The binder covers an exposed strand edge on its target, a DUF7848 domain-containing protein from Streptomyces, along with the neighbouring strands and loops. Its first strand pairs with that edge through backbone hydrogen bonds, while two helices reach the surface alongside.

Target sequence: MRYVKHRITEHPDTDVTFEAKCLHCKWMATPSTEGAAVDVECMSHTGRSGHRGFRRICTSFAMVVREE

Starting binder: ELIAKITQEVIPPDPEEGRPTEGKITVELPDEIATAILNSDGTWILEIPDDASEELRDLLYILGDIGIQQQELNPDMDPDEVLTGIPILYEDN

In silico complex, binder last:
């Protein structure tokens, strides 16, 4: 890794958000700050529909801070 | 100080259909955006725009380095778990 003048840290006022969208239909899980809750909804969807493929999405916010 | 929005998308592999893991990381700053794509062989290709700022380039290298470190610490972890199990949240100590 070449020299880096910046660093990254967690943004204190934001949450990490998890989402999942079925690959076989238009169903999607309820977005949640708890990834496990999204996974449970996906398993329930699989049980109802037989659809096993999901696009999993994680969104977060970070602060980029200049080092001196 | 800049605030970056980091979006990680993963489609887990499907061995029965021969589908490899598909992944994308999108990094968005106020005036720019960049995307890294997970190749079918499990490597990441960083597509840095020709006009990317130094801040964006540094951020992309930092995120790549974090991913490599997580893989080295957890060699049995699937690549898609690295993406979803590493929030791009770490603290400068």
């Amino acid at each position: 890794m070449r020299y880096v003048k910046h660093r990254i840290t967690e943004h204190p006022d934001t949450d990490v958000t998890f989402e999942a969208k079925c690959l076989h239909c238009k169903w999607m899980a309820t977005p949640s700050t708890e990834g496990a809750a999204v996974d449970v909804e996906c398993m329930s969807h699989t049980g109802r529909s037989g659809h096993r493929g999901f696009r999993r999405i994680c969104t977060s916010f970070a602060m980029v801070v200049r080092e001196e | 100080e800049l605030i970056a929005k980091i979006t990680q998308e993963v489609i887990p592999p499907d061995p029965e259909e021969g589908r490899p893991t598909e992944g994308k990381i999108t990094v968005e700053l106020p005036d720019e955006i960049a995307t890294a794509i997970l190749n079918s062989d499990g490597t990441w290709i960083l597509e840095i725009p020709d006009d990317a700022s130094e801040e964006l380039r540094d951020l992309l290298y930092i995120l790549g380095d974090i991913g490599i470190q997580q893989q080295e610490l957890n060699p049995d972890m699937d690549p898609d778990e690295v993406l979803t199990g590493i929030p791009i949240l770490y603290e400068d100590n």

Nothing here is measured in a lab: the structures are predicted, and each effect is judged from a model's score for the interface. Every replacement is in the binder, and each round is compared with the working design, the best so far, which changes only when a variant outranks it.

## Round 1: positions 1 and 6

With p.Glu1Met and p.Ile6Tyr, the design ranks worse. Glu1 only grazes target Met63 and Val64, whereas Ile6 belongs to the strand pairing, its backbone bonded to target Ser60. The variant cannot be placed reliably on the target. A bulky tyrosine may crowd the paired strands, though the two changes cannot be separated.

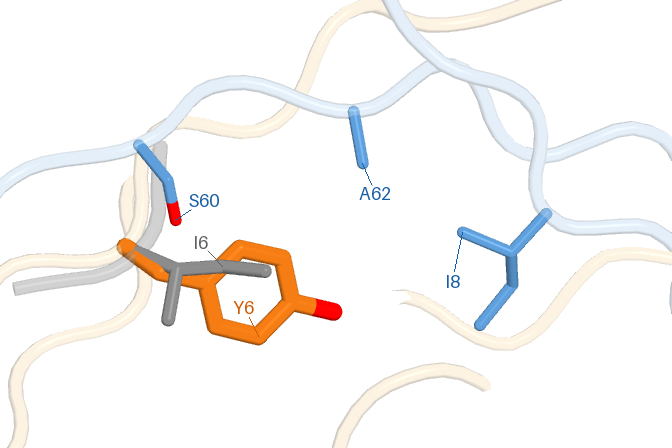
Close-up of p.Ile6Tyr, with the old side chain gray, the new one orange, and target Ile8, Ser60 and Ala62 blue. Only one of the repeated predictions is pictured each time, with dashes for its possible hydrogen bonds; the text follows the consensus of the predictions, so the two can differ.

## Round 2: positions 2 and 89

The pair p.Leu2Lys and p.Leu89Ala leaves the ranking about level, and neither is kept. Lys2 gives up the leucine's packing against target Val64 but retains the backbone hydrogen bond, which suggests that the side-chain contact is dispensable here. Position 89 has no lasting target contact in either form.

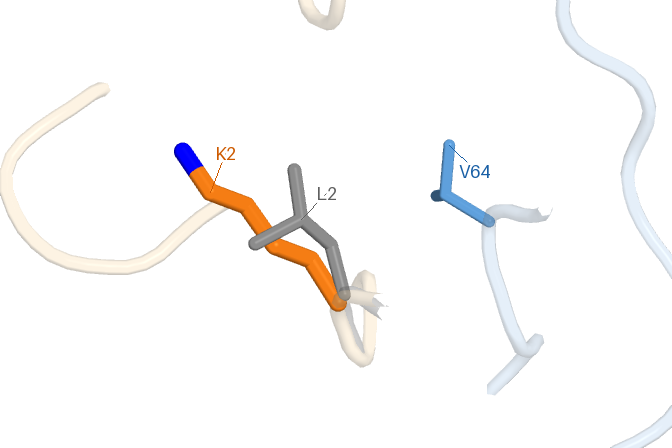
The p.Leu2Lys site beside target Val64.

## Round 3: positions 4 and 55

Combining p.Ala4His with p.Glu55Phe makes predicted binding far weaker. Ala4 pairs with the backbone of target Ala62, and Glu55, in the first helix, rests against target His6. No dependable bound arrangement emerges for the variant. Both replacements introduce rings, and either might be too large for its site.

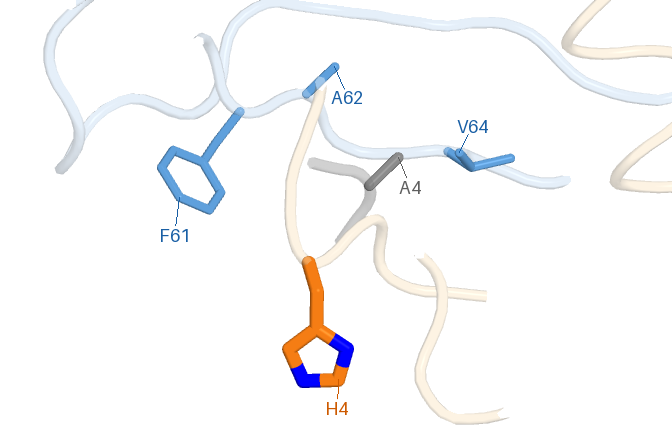
The p.Ala4His variant laid onto the earlier pose, with target Phe61, Ala62 and Val64.

## Round 4: positions 2, 4 and 16

After p.Leu2Met, p.Ala4Gly and p.Glu16Gly, the modelled interface deteriorates sharply. The original residues supply strand pairing with target Val64 and Ala62, plus a salt bridge from Glu16 to target Arg52. The variant's placement is uncertain. Glycine could loosen the strand at position 4, and it cannot form the salt bridge at 16.

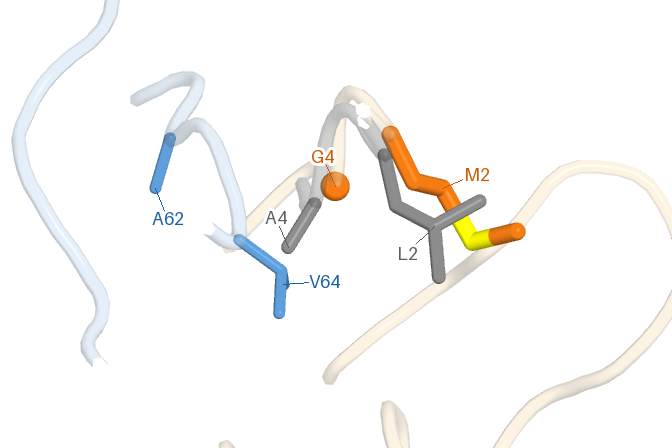
Positions of p.Ala4Gly and p.Leu2Met, with target Ala62 and Val64.

## Round 5: position 8

On its own, p.Gln8Met is superior by the score and enters the working design. Both residues make the same backbone bond to target Cys58. The gains appear in the first helix, where Glu54 forms salt bridges with target Lys5 and Arg66, and Glu55 meets target Val64. The less polar methionine may help the binder settle, but its own contacts do not explain the result.

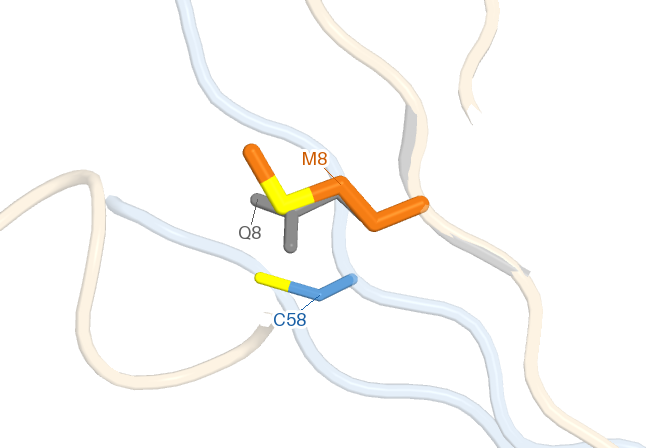
The p.Gln8Met site next to target Cys58.

## Round 6: positions 2, 5 and 65

Together, p.Leu2Arg, p.Lys5Pro and p.Asp65Phe rank far worse. Beforehand, Leu2 pairs with target Val64, Lys5 lies across target Thr59 and Phe61, and Asp65 has no consistent partner. Afterwards the model finds no convincing complex. Proline is the natural suspect, since it lacks a backbone NH and distorts strands, but it is not tested alone.

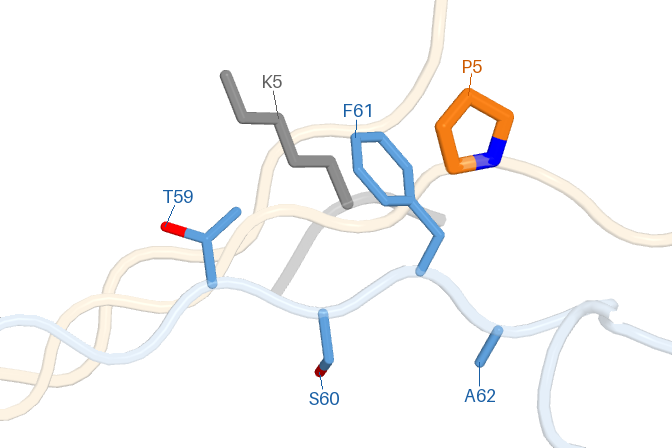
The p.Lys5Pro variant overlaid on the earlier pose, with target Thr59, Ser60, Phe61 and Ala62.

## Round 7: positions 11 and 91

With p.Ile11Glu and p.Glu91Arg, predicted binding is stronger, and both are carried forward. Glu11 loses the isoleucine's contact with target Leu23 but forms a salt bridge with target Arg55, which binder Glu9 no longer does. In the second helix, Glu91 sits near the like-charged target Glu10, whereas Arg91 packs against it and makes a salt bridge. Better charge matching is a plausible reason, with the credit unresolved between the two.

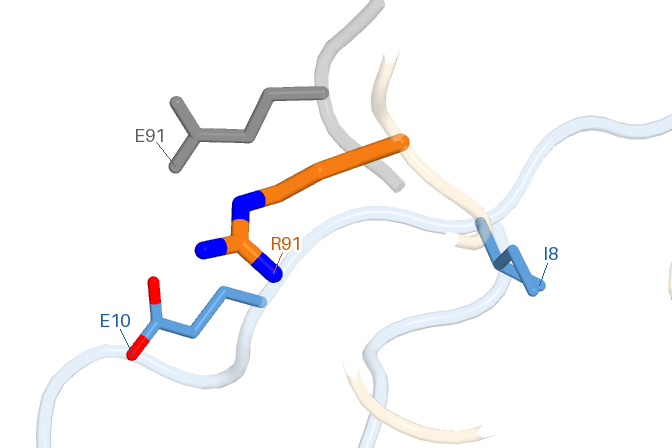
The p.Glu91Arg replacement with target Ile8 and Glu10.

## Round 8: position 10

The single replacement p.Val10Ser is inferior by the score. The backbone bond to target Arg56 survives, but binder Thr84 loses contact with target Phe18. Serine favors strands less than valine and fills less space, so in this background it may support the nearby packing less well.

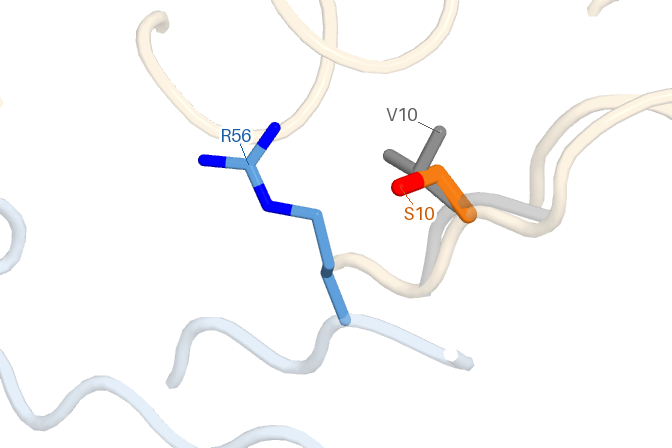
The p.Val10Ser site beside target Arg56.

## Round 9: positions 54 and 62

Introducing p.Glu54Asn and p.Ile62Trp weakens predicted binding. Neutral Asn54 loses the salt bridges to target Lys5 and Arg66. Trp62 still touches target Ile8 but trades target Val4 for Ala62, and binder Asp58 loses its contacts with target Val4 and the Lys5 backbone. Lost charge pairing and a helix nudged by the large ring could both contribute.

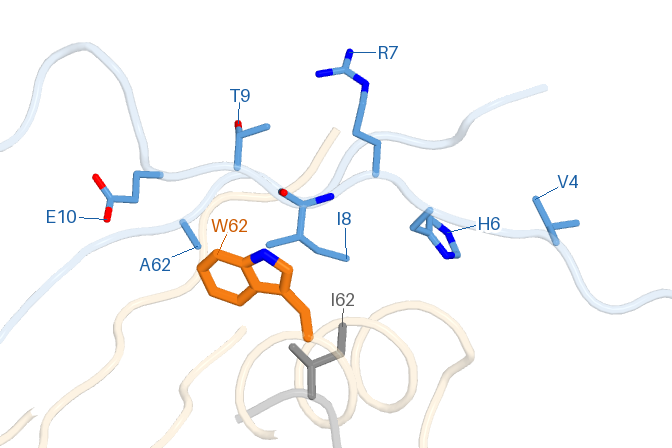
The p.Ile62Trp replacement among target residues including Val4, Ile8 and Ala62.

## Round 10: position 64

Under p.Gly64Val, the modelled interface deteriorates. Neither residue has a persistent target contact, yet binder Thr84, Pro87 and Ile88 lose contacts with target Phe18, Ser60 and Val16, respectively. The added bulk may disturb the binder's internal packing and displace its second helix.

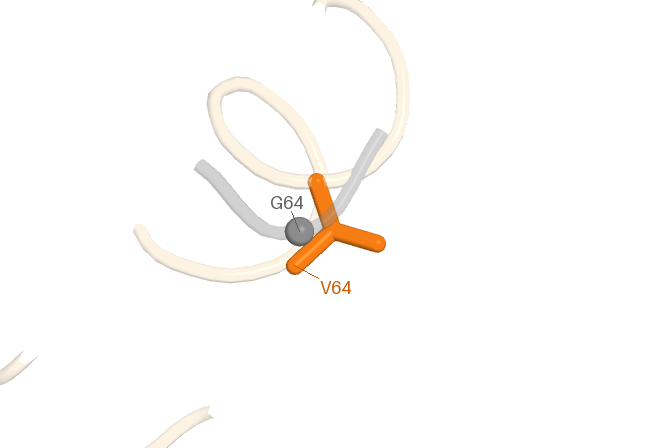
The p.Gly64Val site, with no target residue near enough to draw.

## Round 11: positions 2, 3 and 5

The trio p.Leu2Val, p.Ile3Thr and p.Lys5Val ranks far worse. Val2 preserves both contacts with target Val64. Thr3 keeps target His11 but loses Phe61, while Val5 keeps target Phe61 but loses Thr59. These shorter side chains cover less of the target strand, which probably matters, although no single one can be blamed.

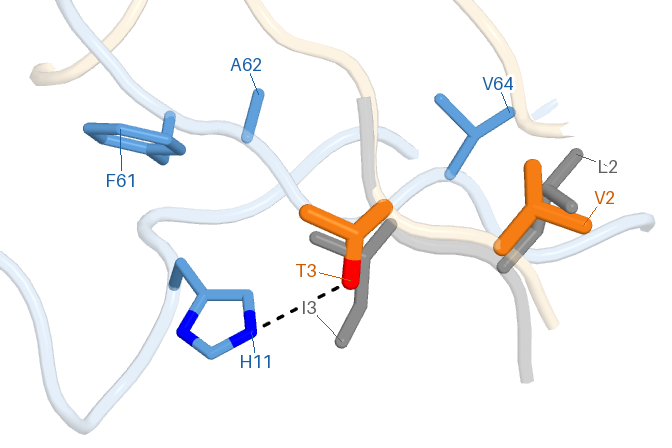
The p.Leu2Val and p.Ile3Thr sites with target His11, Phe61, Ala62 and Val64.

## Round 12: positions 3, 59 and 81

With p.Ile3Val, p.Leu59Val and p.Glu81Gln, the modelled interface improves, and all three join the working design. Val3 retains target His11 and Phe61, Val59 retains target Ile8 and Val64, and position 81 stays without a regular partner. Elsewhere, binder Tyr61 and Asp65 engage target Arg2, and Ile62 reaches target Arg7. A smaller residue at 59 may let the first helix sit closer.

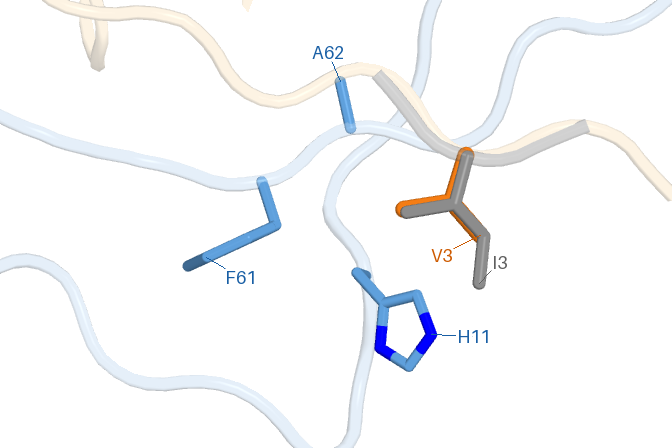
The p.Ile3Val replacement with target His11, Phe61 and Ala62.

## Round 13: positions 58 and 80

Predicted binding with p.Asp58Pro and p.Asp80Ser is far weaker. Asp58 hydrogen-bonds to target His6 and the backbone of target Lys5 and His6, while Asp80 forms a salt bridge with target Arg56. The variant shifts on the target, leaving Pro58 against target Tyr3 and Ser80 by target Ser60 and Ala62. Two polar anchors disappear together, and proline may also bend the helix.

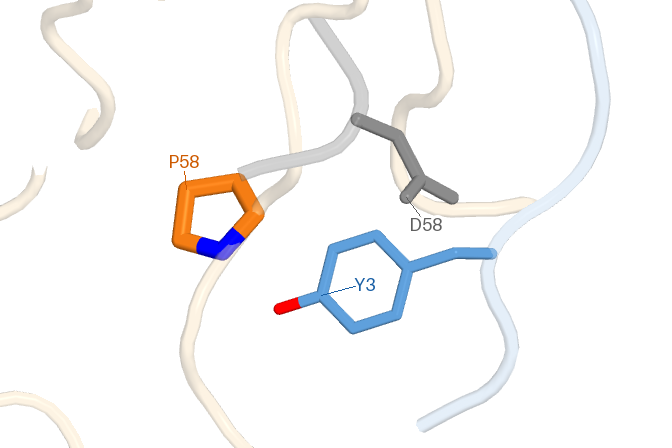
The p.Asp58Pro site and target Tyr3, with the old binder laid onto the new pose.

## Round 14: positions 2 and 55

The variant carrying p.Leu2Met and p.Glu55Leu is far inferior by the score. Leu2 and Glu55 both touch target Val64, and Glu55 also meets target His6. The new complex is too uncertain to read contacts from. This echoes both the hydrophobic residue at 55 in round 3 and Met2 in round 4, so either could be responsible.

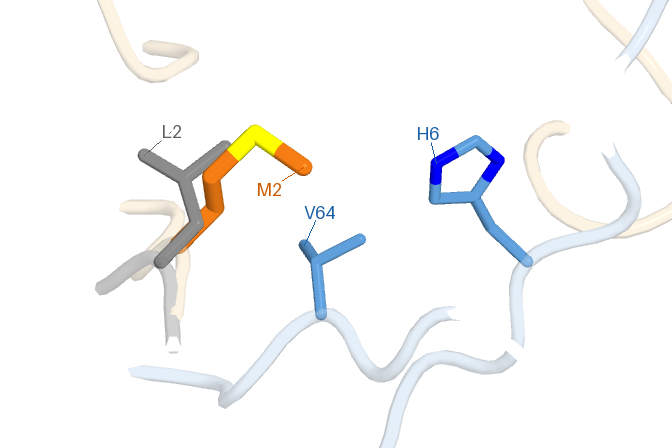
The p.Leu2Met site with target His6 and Val64.

## Round 15: positions 10 and 87

Pairing p.Val10Ser with p.Pro87Leu ranks better, and both pass into the working design. Ser10 keeps the backbone bond to target Arg56. Pro87 touches target Cys58 and bonds to target Ser60; Leu87 loses that bond but spreads across target Val16, Phe18 and Cys58. Since Ser10 alone ranks worse in round 8, leucine filling this hydrophobic patch is the likelier cause, although the background has also changed.

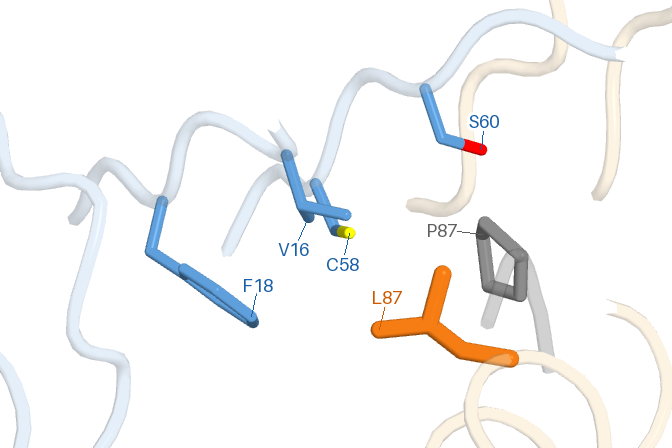
The p.Pro87Leu replacement with target Val16, Phe18, Cys58 and Ser60.

## Round 16: position 11

The charge reversal p.Glu11Lys makes no real difference to the score, and Glu11 stays. Lysine loses the salt bridge to target Arg55 but still lies against that residue. The bridge therefore seems to add little, which hints that Arg91 matters more in round 7.

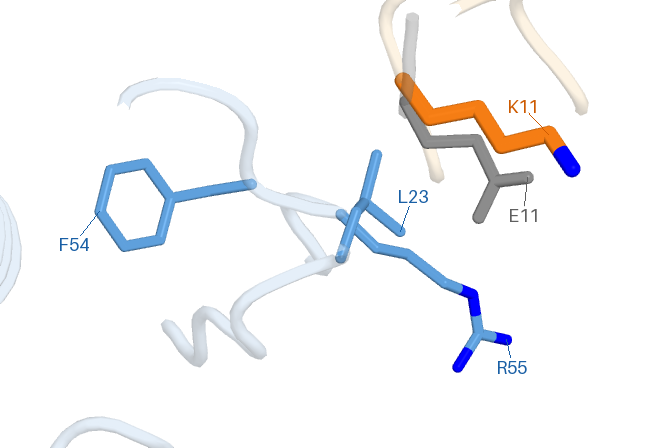
The p.Glu11Lys site with target Leu23, Phe54 and Arg55.

## Round 17: position 59

Restoring leucine through p.Val59Leu gives weaker predicted binding. Both side chains touch target Ile8 and Val64, so the contacts offer no explanation. This isolates one change from round 12 and shows that valine is preferred in this background, perhaps for its compactness.

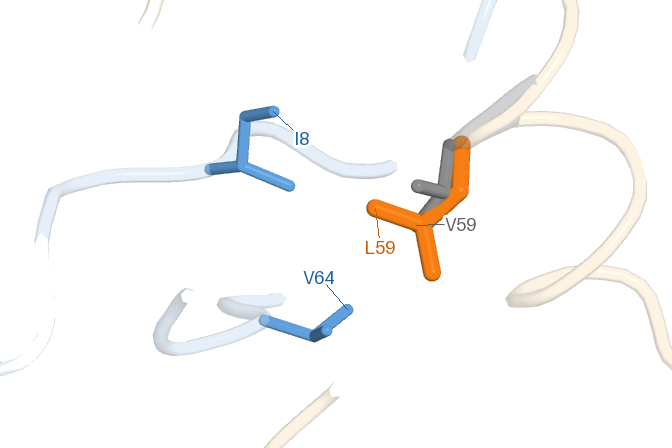
The p.Val59Leu replacement with target Ile8 and Val64.

## Round 18: positions 91 and 93

With p.Arg91Lys and p.Asn93Glu, the design ranks worse. Lys91 keeps the packing against target Glu10 and Val16, as well as the salt bridge. Position 93 brushes target Ile8 and Thr9 before, and only Thr9 after. Such similar contacts leave the cause open: arginine's broader charged group may fit better, or the extra acid may be unwelcome near target Glu10.

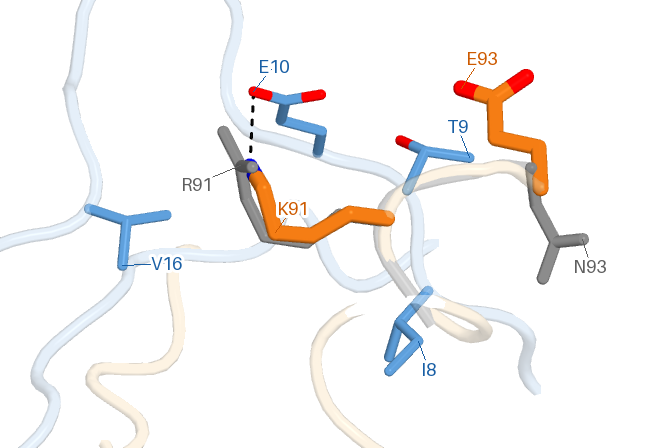
The p.Arg91Lys and p.Asn93Glu sites with target Ile8, Thr9, Glu10 and Val16.

## Round 19: positions 11 and 69

The combination of p.Glu11Ala and p.Gln69Asp is inferior by the score. Ala11 touches target Arg55 without a salt bridge, and Asp69 loses the glutamine's faint contact with target Met1. Because Lys11 is tolerated, the missing bridge is an unlikely full explanation. The shorter side chain at 11, or aspartate's poor helix propensity at 69, may matter more.

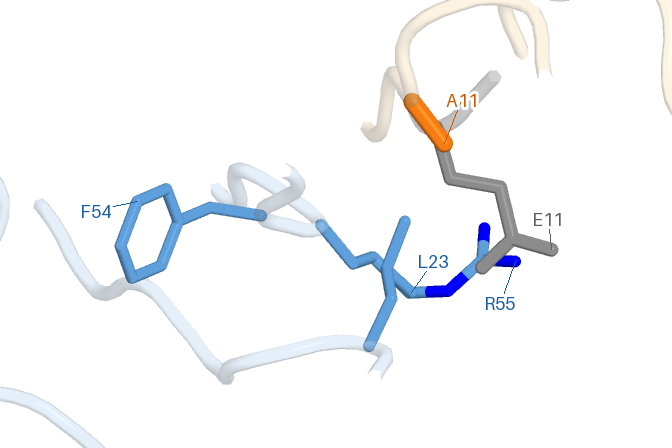
The p.Glu11Ala site with target Leu23, Phe54 and Arg55.

## What the target wants

The best design is the one from round 15, which ranks far better than the start and has a confidently predicted interface. It carries p.Ile3Val, p.Gln8Met, p.Val10Ser, p.Ile11Glu, p.Leu59Val, p.Glu81Gln, p.Pro87Leu and p.Glu91Arg.

Its sequence: ELVAKITMESEPPDPEEGRPTEGKITVELPDEIATAILNSDGTWILEIPDDASEELRDVLYILGDIGIQQQELNPDMDPDQVLTGILILYRDN

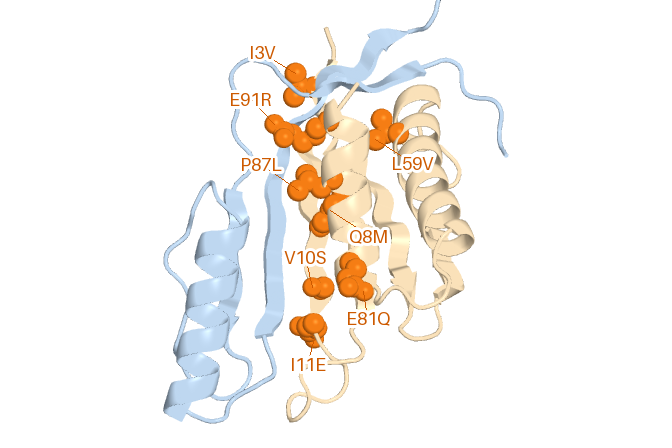
The whole final complex, with the target pale blue, the binder pale orange, and side chains that differ from the start as orange spheres.

The predictions favor an unbroken binder strand whose positions 2, 4, 6, 8 and 10 pair with target Val64, Ala62, Ser60, Cys58 and Arg56. Along it, they favor alanine at 4, methionine at 8, and a hydrophobic residue at 3 with a long one at 5 to cover target Phe61. Position 11 accepts a long side chain of either charge.

In the helices, the preferred pattern is compact Val59 and Ile62 over target Ile8, with Leu87 on the patch of target Val16, Phe18 and Cys58. Around these sit polar partners: Glu54 for target Arg66, Glu55 and Asp58 for target His6, Asp80 for target Arg56, and Arg91 for target Glu10.

The predictions argue against proline or glycine in the pairing strand, large rings at 4, 6 or 62, hydrophobic residues at 55, stripping away the acidic anchors, and added bulk at binder position 64. Most of these preferences come from combined replacements; the direct evidence is clearest for Met8, Val59 and Gly64.